Designing a minibinder against a MerR family transcriptional regulator

The binder covers a largely helical surface of its target, a MerR family transcriptional regulator from Actinomycetes. This surface runs from a cluster of arginines, past a pair of tyrosines, to a loop and the start of the next helix.

Target sequence: MRIGELARLTGVSVRLLRYYEEQGLLTSRRAGGGHRHYTADAVATVARIRALLAAGLPTKVIRDVLPCAVGDGPEVDACVQDLLRRQLRDLDARIAELQAARASLGDLLDASERASAAMRTPA

Starting binder, 75 residues: GPRAEAEATVDRLLRTGMTEDQIHDQFMYWYYTNIVDDPDEDDDDDEVDRRQRAETAMGERLFRELYDELLPLHQ

Predicted structure:
Amino acid sequence: MRIGELARLTGVSVRLLRYYEEQGLLTSRRAGGGHRHYTADAVATVARIRALLAAGLPTKVIRDVLPCAVGDGPEVDACVQDLLRRQLRDLDARIAELQAARASLGDLLDASERASAAMRTPA
Amino acid sequence: GPRAEAEATVDRLLRTGMTEDQIHDQFMYWYYTNIVDDPDEDDDDDEVDRRQRAETAMGERLFRELYDELLPLHQ
């Protein structure tokens, strides 16, 4: 299919699809006359790229995951599994840090509200 | 202007606590959404590819400059 049809089927702009190809996430062939051609697999590949980006994975990581994550068998490269586990651990660490920051901000707000209530409350 | 918008974008991304790689990818998504125009329907694919590579290089250079400039302010 042509890039315009891929864009319509995936809801991703032509310029972003070209960027994904430039980053090595998407592959095309050149037909006679220089036009890009994509196989039917490209629709699923674009959907996978979008899902992995939404999960917070950078494009370099996604490039390594895509060949293994689209396979239909139980054979997944152990290196890819370790990479995904590392991404999960990094995400968990960031969640914990954000939760700690949120708790600290909450404590400051609670102290401020108690101080304001003490000033309003008649002795 | 487009430079001021790019600066504001990198500044916002730095506040998220994401890694440099994640910030870079979010910036390039923003760049291709907000700065780069879609190719004309009649443009030759090879010319579009050359233009897109040049625009990517420009976006990468802009990201590098802004990231290096703003990172110390977020320490």
């Amino acid at each position: 299919m042509r890039i315009g049809e891929l864009a319509r089927l995936t809801g991703v702009s032509v310029r972003l699809l070209r960027y994904y190809e430039e980053q090595g996430l998407l592959t095309s062939r050149r037909a006679g006359g220089g036009h890009r051609h994509y196989t039917a697999d490209a629709v699923a590949t674009v959907a996978r790229i979008r899902a992995l980006l939404a999960a917070g994975l950078p494009t370099k990581v996604i490039r390594d995951v895509l060949p293994c994550a689209v396979g239909d068998g139980p054979e997944v490269d152990a290196c890819v599994q370790d990479l995904l586990r590392r991404q999960l651990r990094d995400l968990d660490a960031r969640i914990a840090e954000l939760q700690a920051a949120r708790a600290s901000l909450g404590d400051l707000l609670d102290a401020s509200e108690r101080a304001s209530a003490a000033m309003r409350t008649p002795a | 202007g487009p430079r001021a918008e790019a600066e504001a974008t990198v500044d916002r991304l730095l506040r998220t606590g994401m890694t440099e790689d994640q910030i870079h990818d979010q910036f390039m998504y923003w760049y291709y959404t907000n700065i780069v125009d879609d190719p004309d329907e009649d443009d030759d694919d090879d010319e579009v590819d050359r233009r897109q590579r040049a625009e990517t290089a420009m976006g990468e250079r802009l990201f590098r400059e802004l990231y290096d400039e703003l990172l110390p302010l977020h320490q």

Every structure and every effect on binding described here comes from computation, and none from measurement. Each mutant is made from the running best, initially the starting binder, and substituted positions always belong to the binder.

1. Would you keep D to W at position 45, or drop it? Either way, predicted binding hardly shifts, and the running best stays. In helix 3, the aspartate forms a salt bridge with target R18, touches H35 and hydrogen-bonds to the R36 backbone. Tryptophan makes no lasting contact, which suggests that the aspartate contributes little overall.

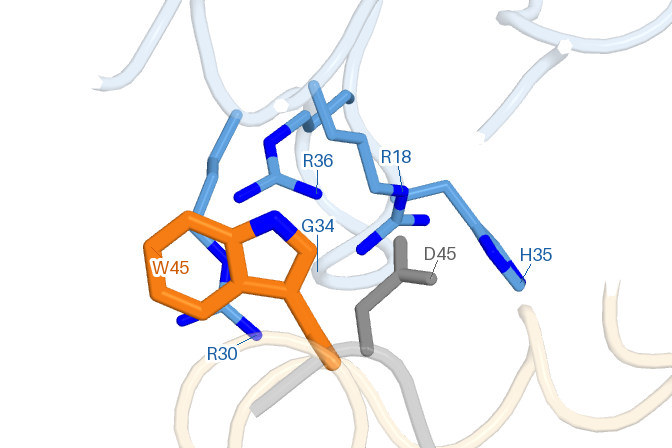
D to W at position 45, with the old side chain gray, the new one orange, and target R18, H35 and R36 blue. The close-ups each come from a single predicted structure, whose polar contacts are dashed; the discussion ignores those that don't recur across predictions.

2. If you try Q to K at position 52, what do you anticipate? A decline in predicted binding. The helix 3 glutamine rests against target R18, while the lysine mutant cannot be placed reliably. A positive charge beside that arginine may be unwelcome.

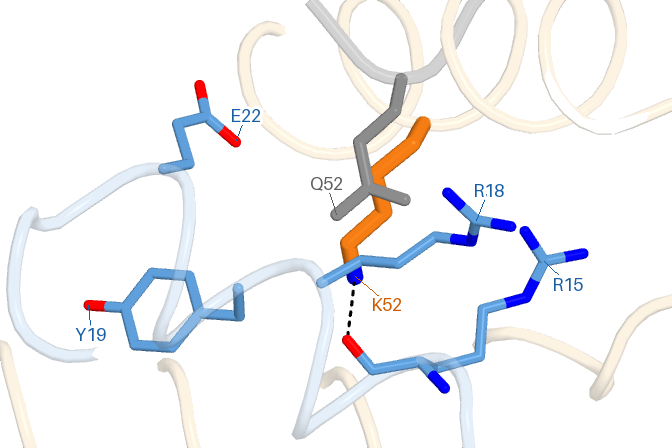
Q to K at position 52, with target R15, R18, Y19 and E22.

3. How should D to L at position 25 rank against the running best? Below it in predicted binding. This helix 2 aspartate touches target P58 and hydrogen-bonds to both the backbone and side chain of T59. A leucine side chain cannot make those bonds, a plausible cause, although this mutant's placement is uncertain.

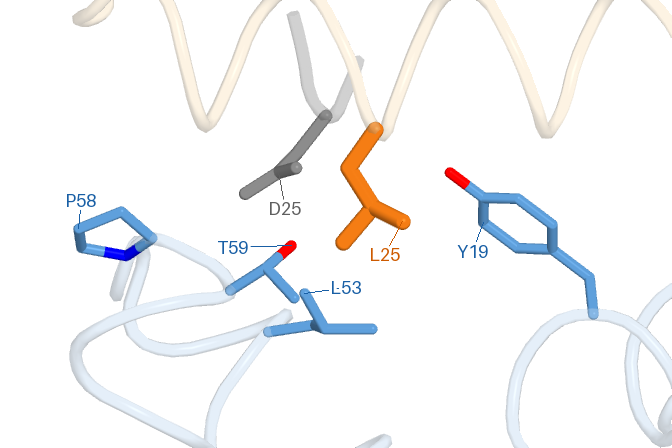
D to L at position 25, with target Y19, L53, P58 and T59.

4. How does D to S at position 25 look? Promising: predicted binding improves, and this becomes the running best. Serine retains the contact with target P58 and the bond to the T59 backbone, while binder Q22 also settles against P58. A small polar group appears to suit this spot, with no need for a charge.

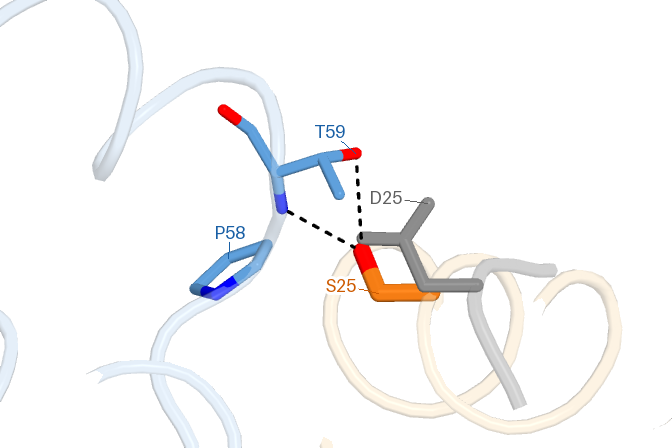
D to S at position 25, with target P58 and T59.

5. Would you keep D to Y at position 45 together with T to F at position 56? Drop them; modelled binding suffers. Tyrosine gives up the links to target R18 and R36, and phenylalanine, also in helix 3, trades a hydrogen bond with target E22 for contact with Y19. Since position 45 tolerates tryptophan, suspicion falls on position 56, though neither substitution is tested alone.

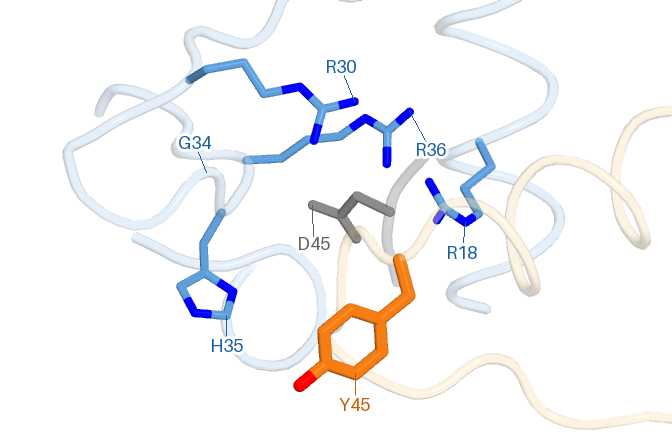
D to Y at position 45, with target R18, H35 and R36.

6. What would you expect from R to M at position 53? Essentially no change in computed binding, so arginine stays. It only grazes target E22 from helix 3, and methionine finds no steady partner, so little seems to be at stake.

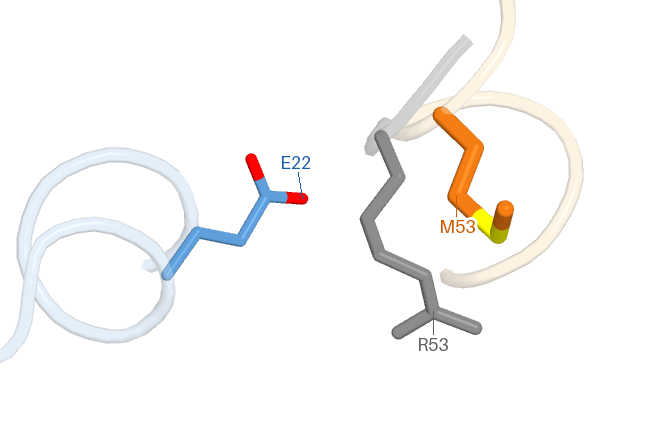
R to M at position 53, with target E22.

7. Where does D to L at position 38, with Q to M at position 52, rank? Below the running best in predicted binding. In the binder's loop, leucine still touches target R15 but loses the salt bridge and backbone hydrogen bond. Methionine lies against target R18 and Y19 without glutamine's bond to the R18 backbone. Either loss of polar contact could be responsible.

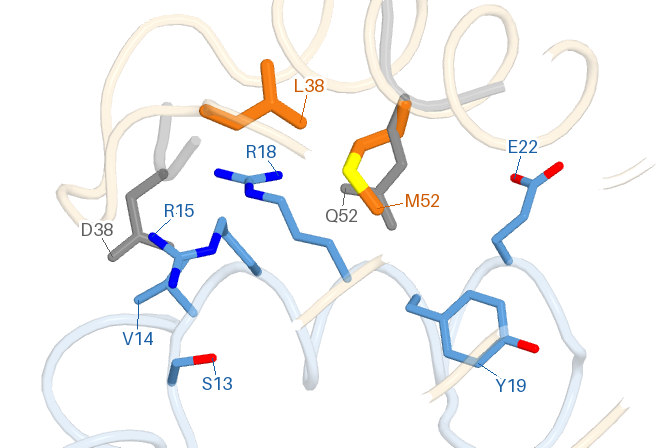
D to L at position 38 and Q to M at position 52, with target R15, R18 and Y19.

8. How does M to L at position 28, with D to N at position 45, look? Unremarkable: predicted binding is about the same, and neither is carried forward. In helix 2, leucine takes over methionine's hydrophobic contact with target Y19. Asparagine loses the links to target R18 and R36, again suggesting that aspartate gains little from them.

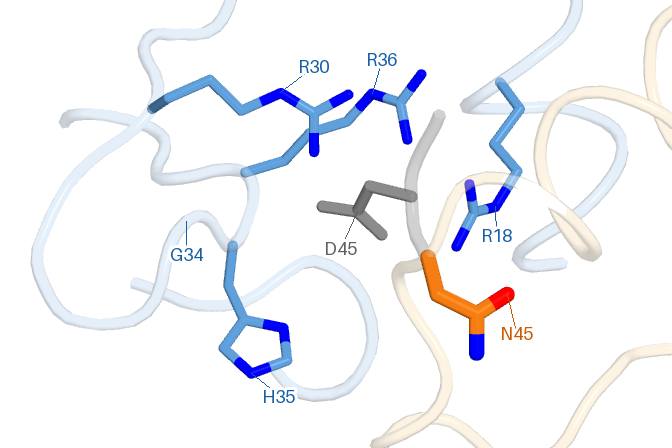
D to N at position 45, with target R18, H35 and R36.

9. Would you keep G to Q at position 17 plus V to Y at position 48? It makes little difference to modelled binding, and the running best stands. Loop position 17 only skims the target, at R94 before and E97 after. In helix 3, tyrosine keeps valine's contact with target R18 and adds V14, with no evident benefit.

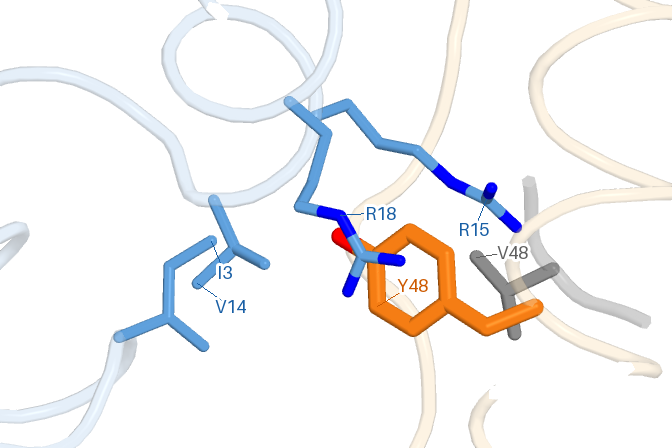
V to Y at position 48, with target V14, R15 and R18.

10. What do you anticipate from T to R at position 19 with T to F at position 56? Weaker predicted binding. Loop position 19, previously without a partner, gains a salt bridge to target D90, but binder D21 loses its bridge to target K60. Phenylalanine touches target Y19 and E22 without threonine's hydrogen bond. Both mutants carrying it fare worse, which suggests a cost without isolating one.

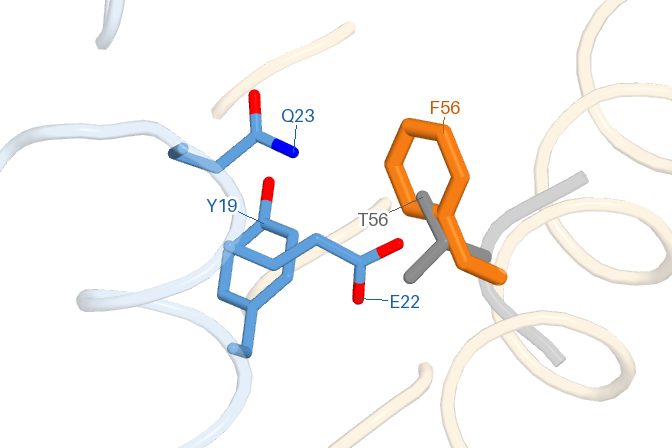
T to F at position 56, with target Y19, E22 and Q23.

11. How should D to E at position 49 be ranked? Level with the running best in computed binding, so aspartate remains. From helix 3 it pairs with target R18, R30 and R36, whereas glutamate pairs with R30 and R36. Keeping a negative charge here may matter more than its exact reach.

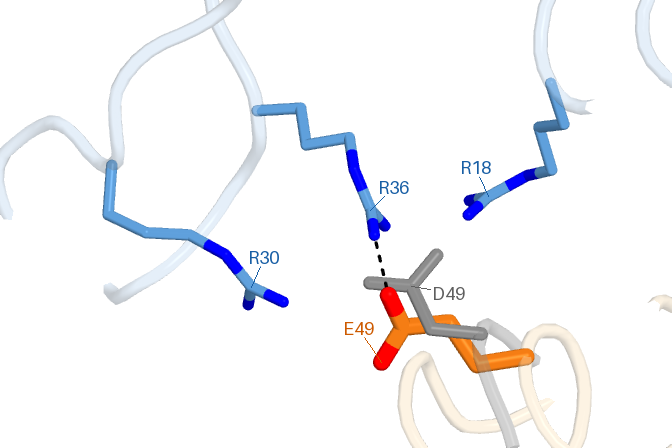
D to E at position 49, with target R18, R30 and R36.

12. How does D to E at position 45 look for binding? Favorable: the prediction improves, giving a new running best. Glutamate keeps the salt bridge to target R18, touches H35, and replaces the bond to the R36 backbone with a salt bridge to its side chain. The extra methylene probably carries the charge to a more useful place among the arginines.

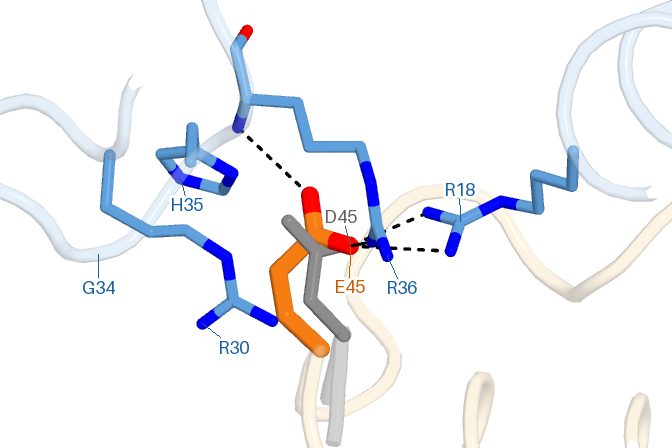
D to E at position 45, with target R18, H35 and R36.

13. Would you keep or drop D to Y at position 21? Drop it; predicted binding suffers badly. The helix 2 aspartate touches target P58 and forms a salt bridge with K60. Tyrosine lies against both, but that packing apparently cannot replace the charge pair.

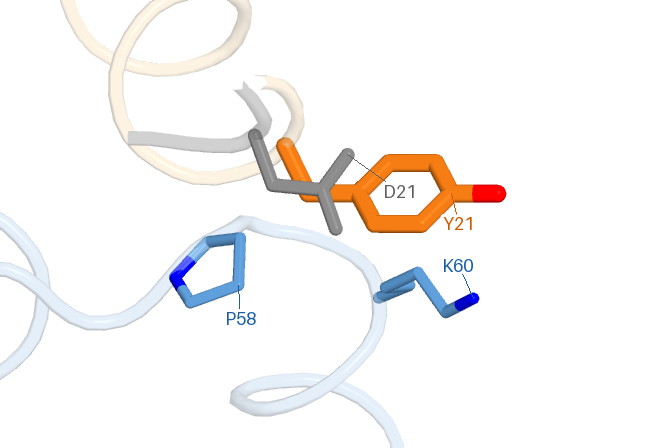
D to Y at position 21, with target P58 and K60.

14. If you try Q to H at position 22 with Y to A at position 32, what follows? Modelled binding declines. Both sit in helix 2. Histidine preserves the hydrogen bond to the target's G56 backbone but loses contact with P58. Alanine retains only target L16, where tyrosine also covers R15 and Y19. Losing the ring is a plausible cause, though the histidine may contribute.

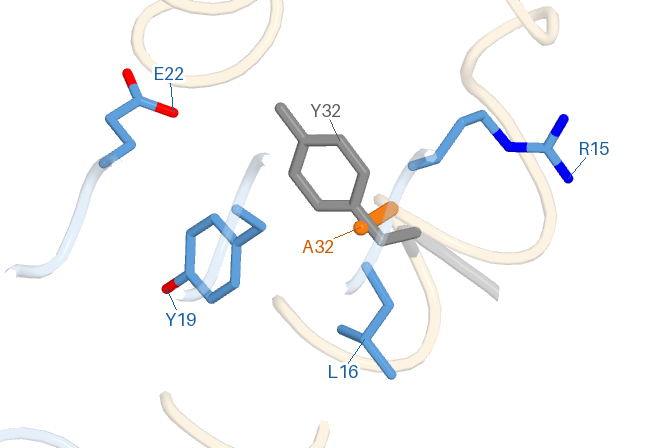
Y to A at position 32, with target R15, L16 and Y19.

15. Where would you rank Y to N at position 29 with E to L at position 55? Above the running best in predicted binding, so both are carried forward. In helix 2, asparagine exchanges tyrosine's contact with target L16 for hydrogen bonds to Y20 and R50. In helix 3, leucine leans on target R15, where glutamate has no lasting contact. The gain could come from the new bonds, the new packing or both.

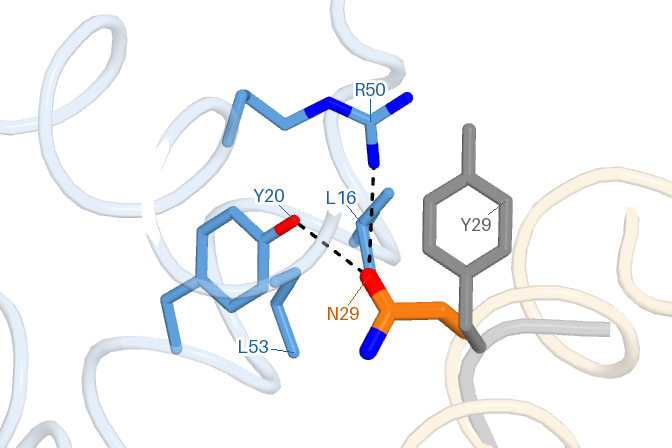
Y to N at position 29, with target L16, Y20 and R50.

16. How does M to D at position 18 look? Neutral, with computed binding about unchanged, so methionine stays. This loop residue only brushes target R94, and aspartate forms no steady contact despite its complementary charge.

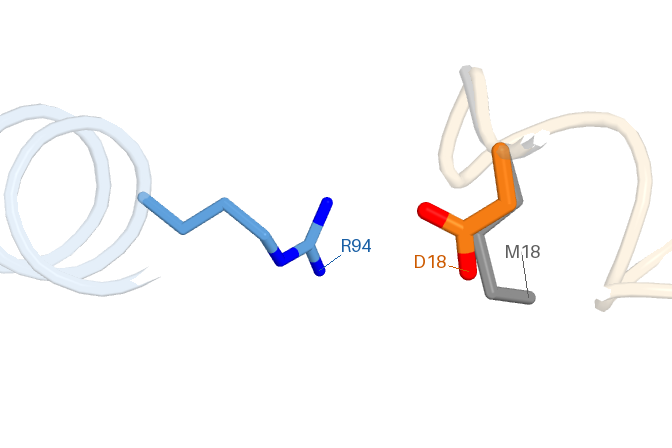
M to D at position 18, with target R94.

17. Would you keep S to L at position 25? Drop it; predicted binding falls sharply. In the running best, serine hydrogen-bonds to both the backbone and side chain of target T59. Leucine touches target L53 and T59 without those bonds, and binder D21 loses its hold on target P58 and K60. The hydrophobic side chain seems to disrupt its neighbor's contacts as well.

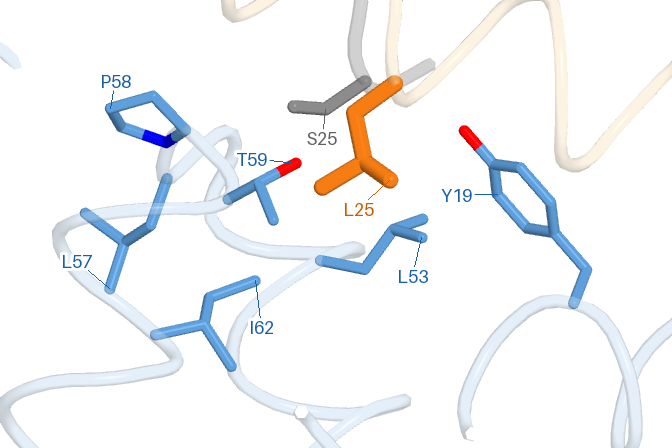
S to L at position 25, with target L53, P58 and T59.

18. What would you expect from Q to D at position 52? A decline in predicted binding, so glutamine stays. Aspartate gains salt bridges to target R15 and R18 but gives up glutamine's hydrogen bonds to R15, including one to its backbone. Binder V48 and R51 also lose contact with that arginine. Since lysine fares worse too, this site may prefer a neutral amide to either charge.

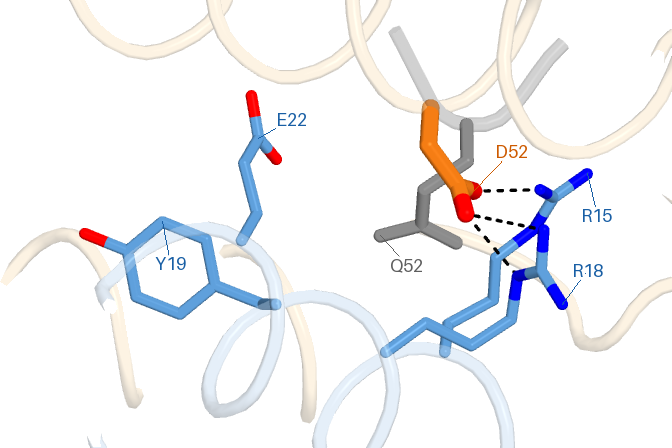
Q to D at position 52, with target R15, R18 and Y19.

The best design overall is mutant 15, which is predicted to bind far better than the starting binder. It carries D to S at position 25, Y to N at position 29, D to E at position 45 and E to L at position 55.

Its sequence: GPRAEAEATVDRLLRTGMTEDQIHSQFMNWYYTNIVDDPDEDDDEDEVDRRQRALTAMGERLFRELYDELLPLHQ

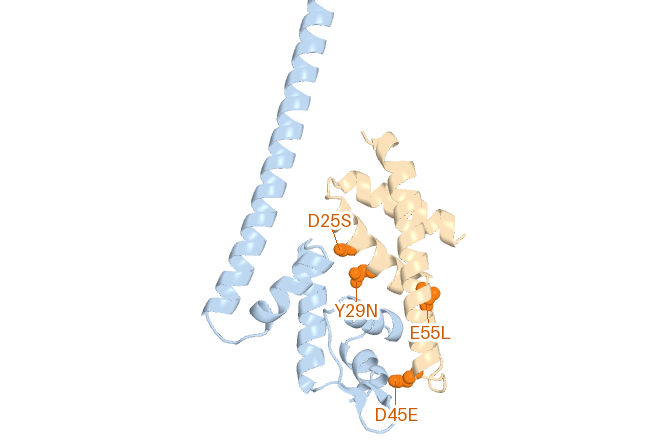
The final complex, with the target pale blue, the binder pale orange and the side chains that differ from the start as orange spheres.

Along binder helix 2, the predictions favor an acid at position 21 facing target K60, and a small hydrogen-bonding serine at position 25 facing target T59. Position 28 appears to accept either methionine or leucine against target Y19. With less certainty, because the substitutions come in pairs, they favor asparagine at position 29, tyrosine at position 32 and, in the following loop, aspartate at position 38.

Along helix 3, they favor acids facing target R18, R30 and R36: glutamate at position 45 and either acid at position 49. Position 52 does best with glutamine, beside target R15 and R18. Paired substitutions also point to leucine at position 55 against target R15, and threonine at position 56 bonded to target E22.

The predictions discourage leucine at position 25, trading the salt bridge at position 21 for an aromatic ring, and placing a charge at position 52. On this surface, they generally favor polar side chains of the proper length over added hydrophobic bulk that displaces a hydrogen bond or charge pair.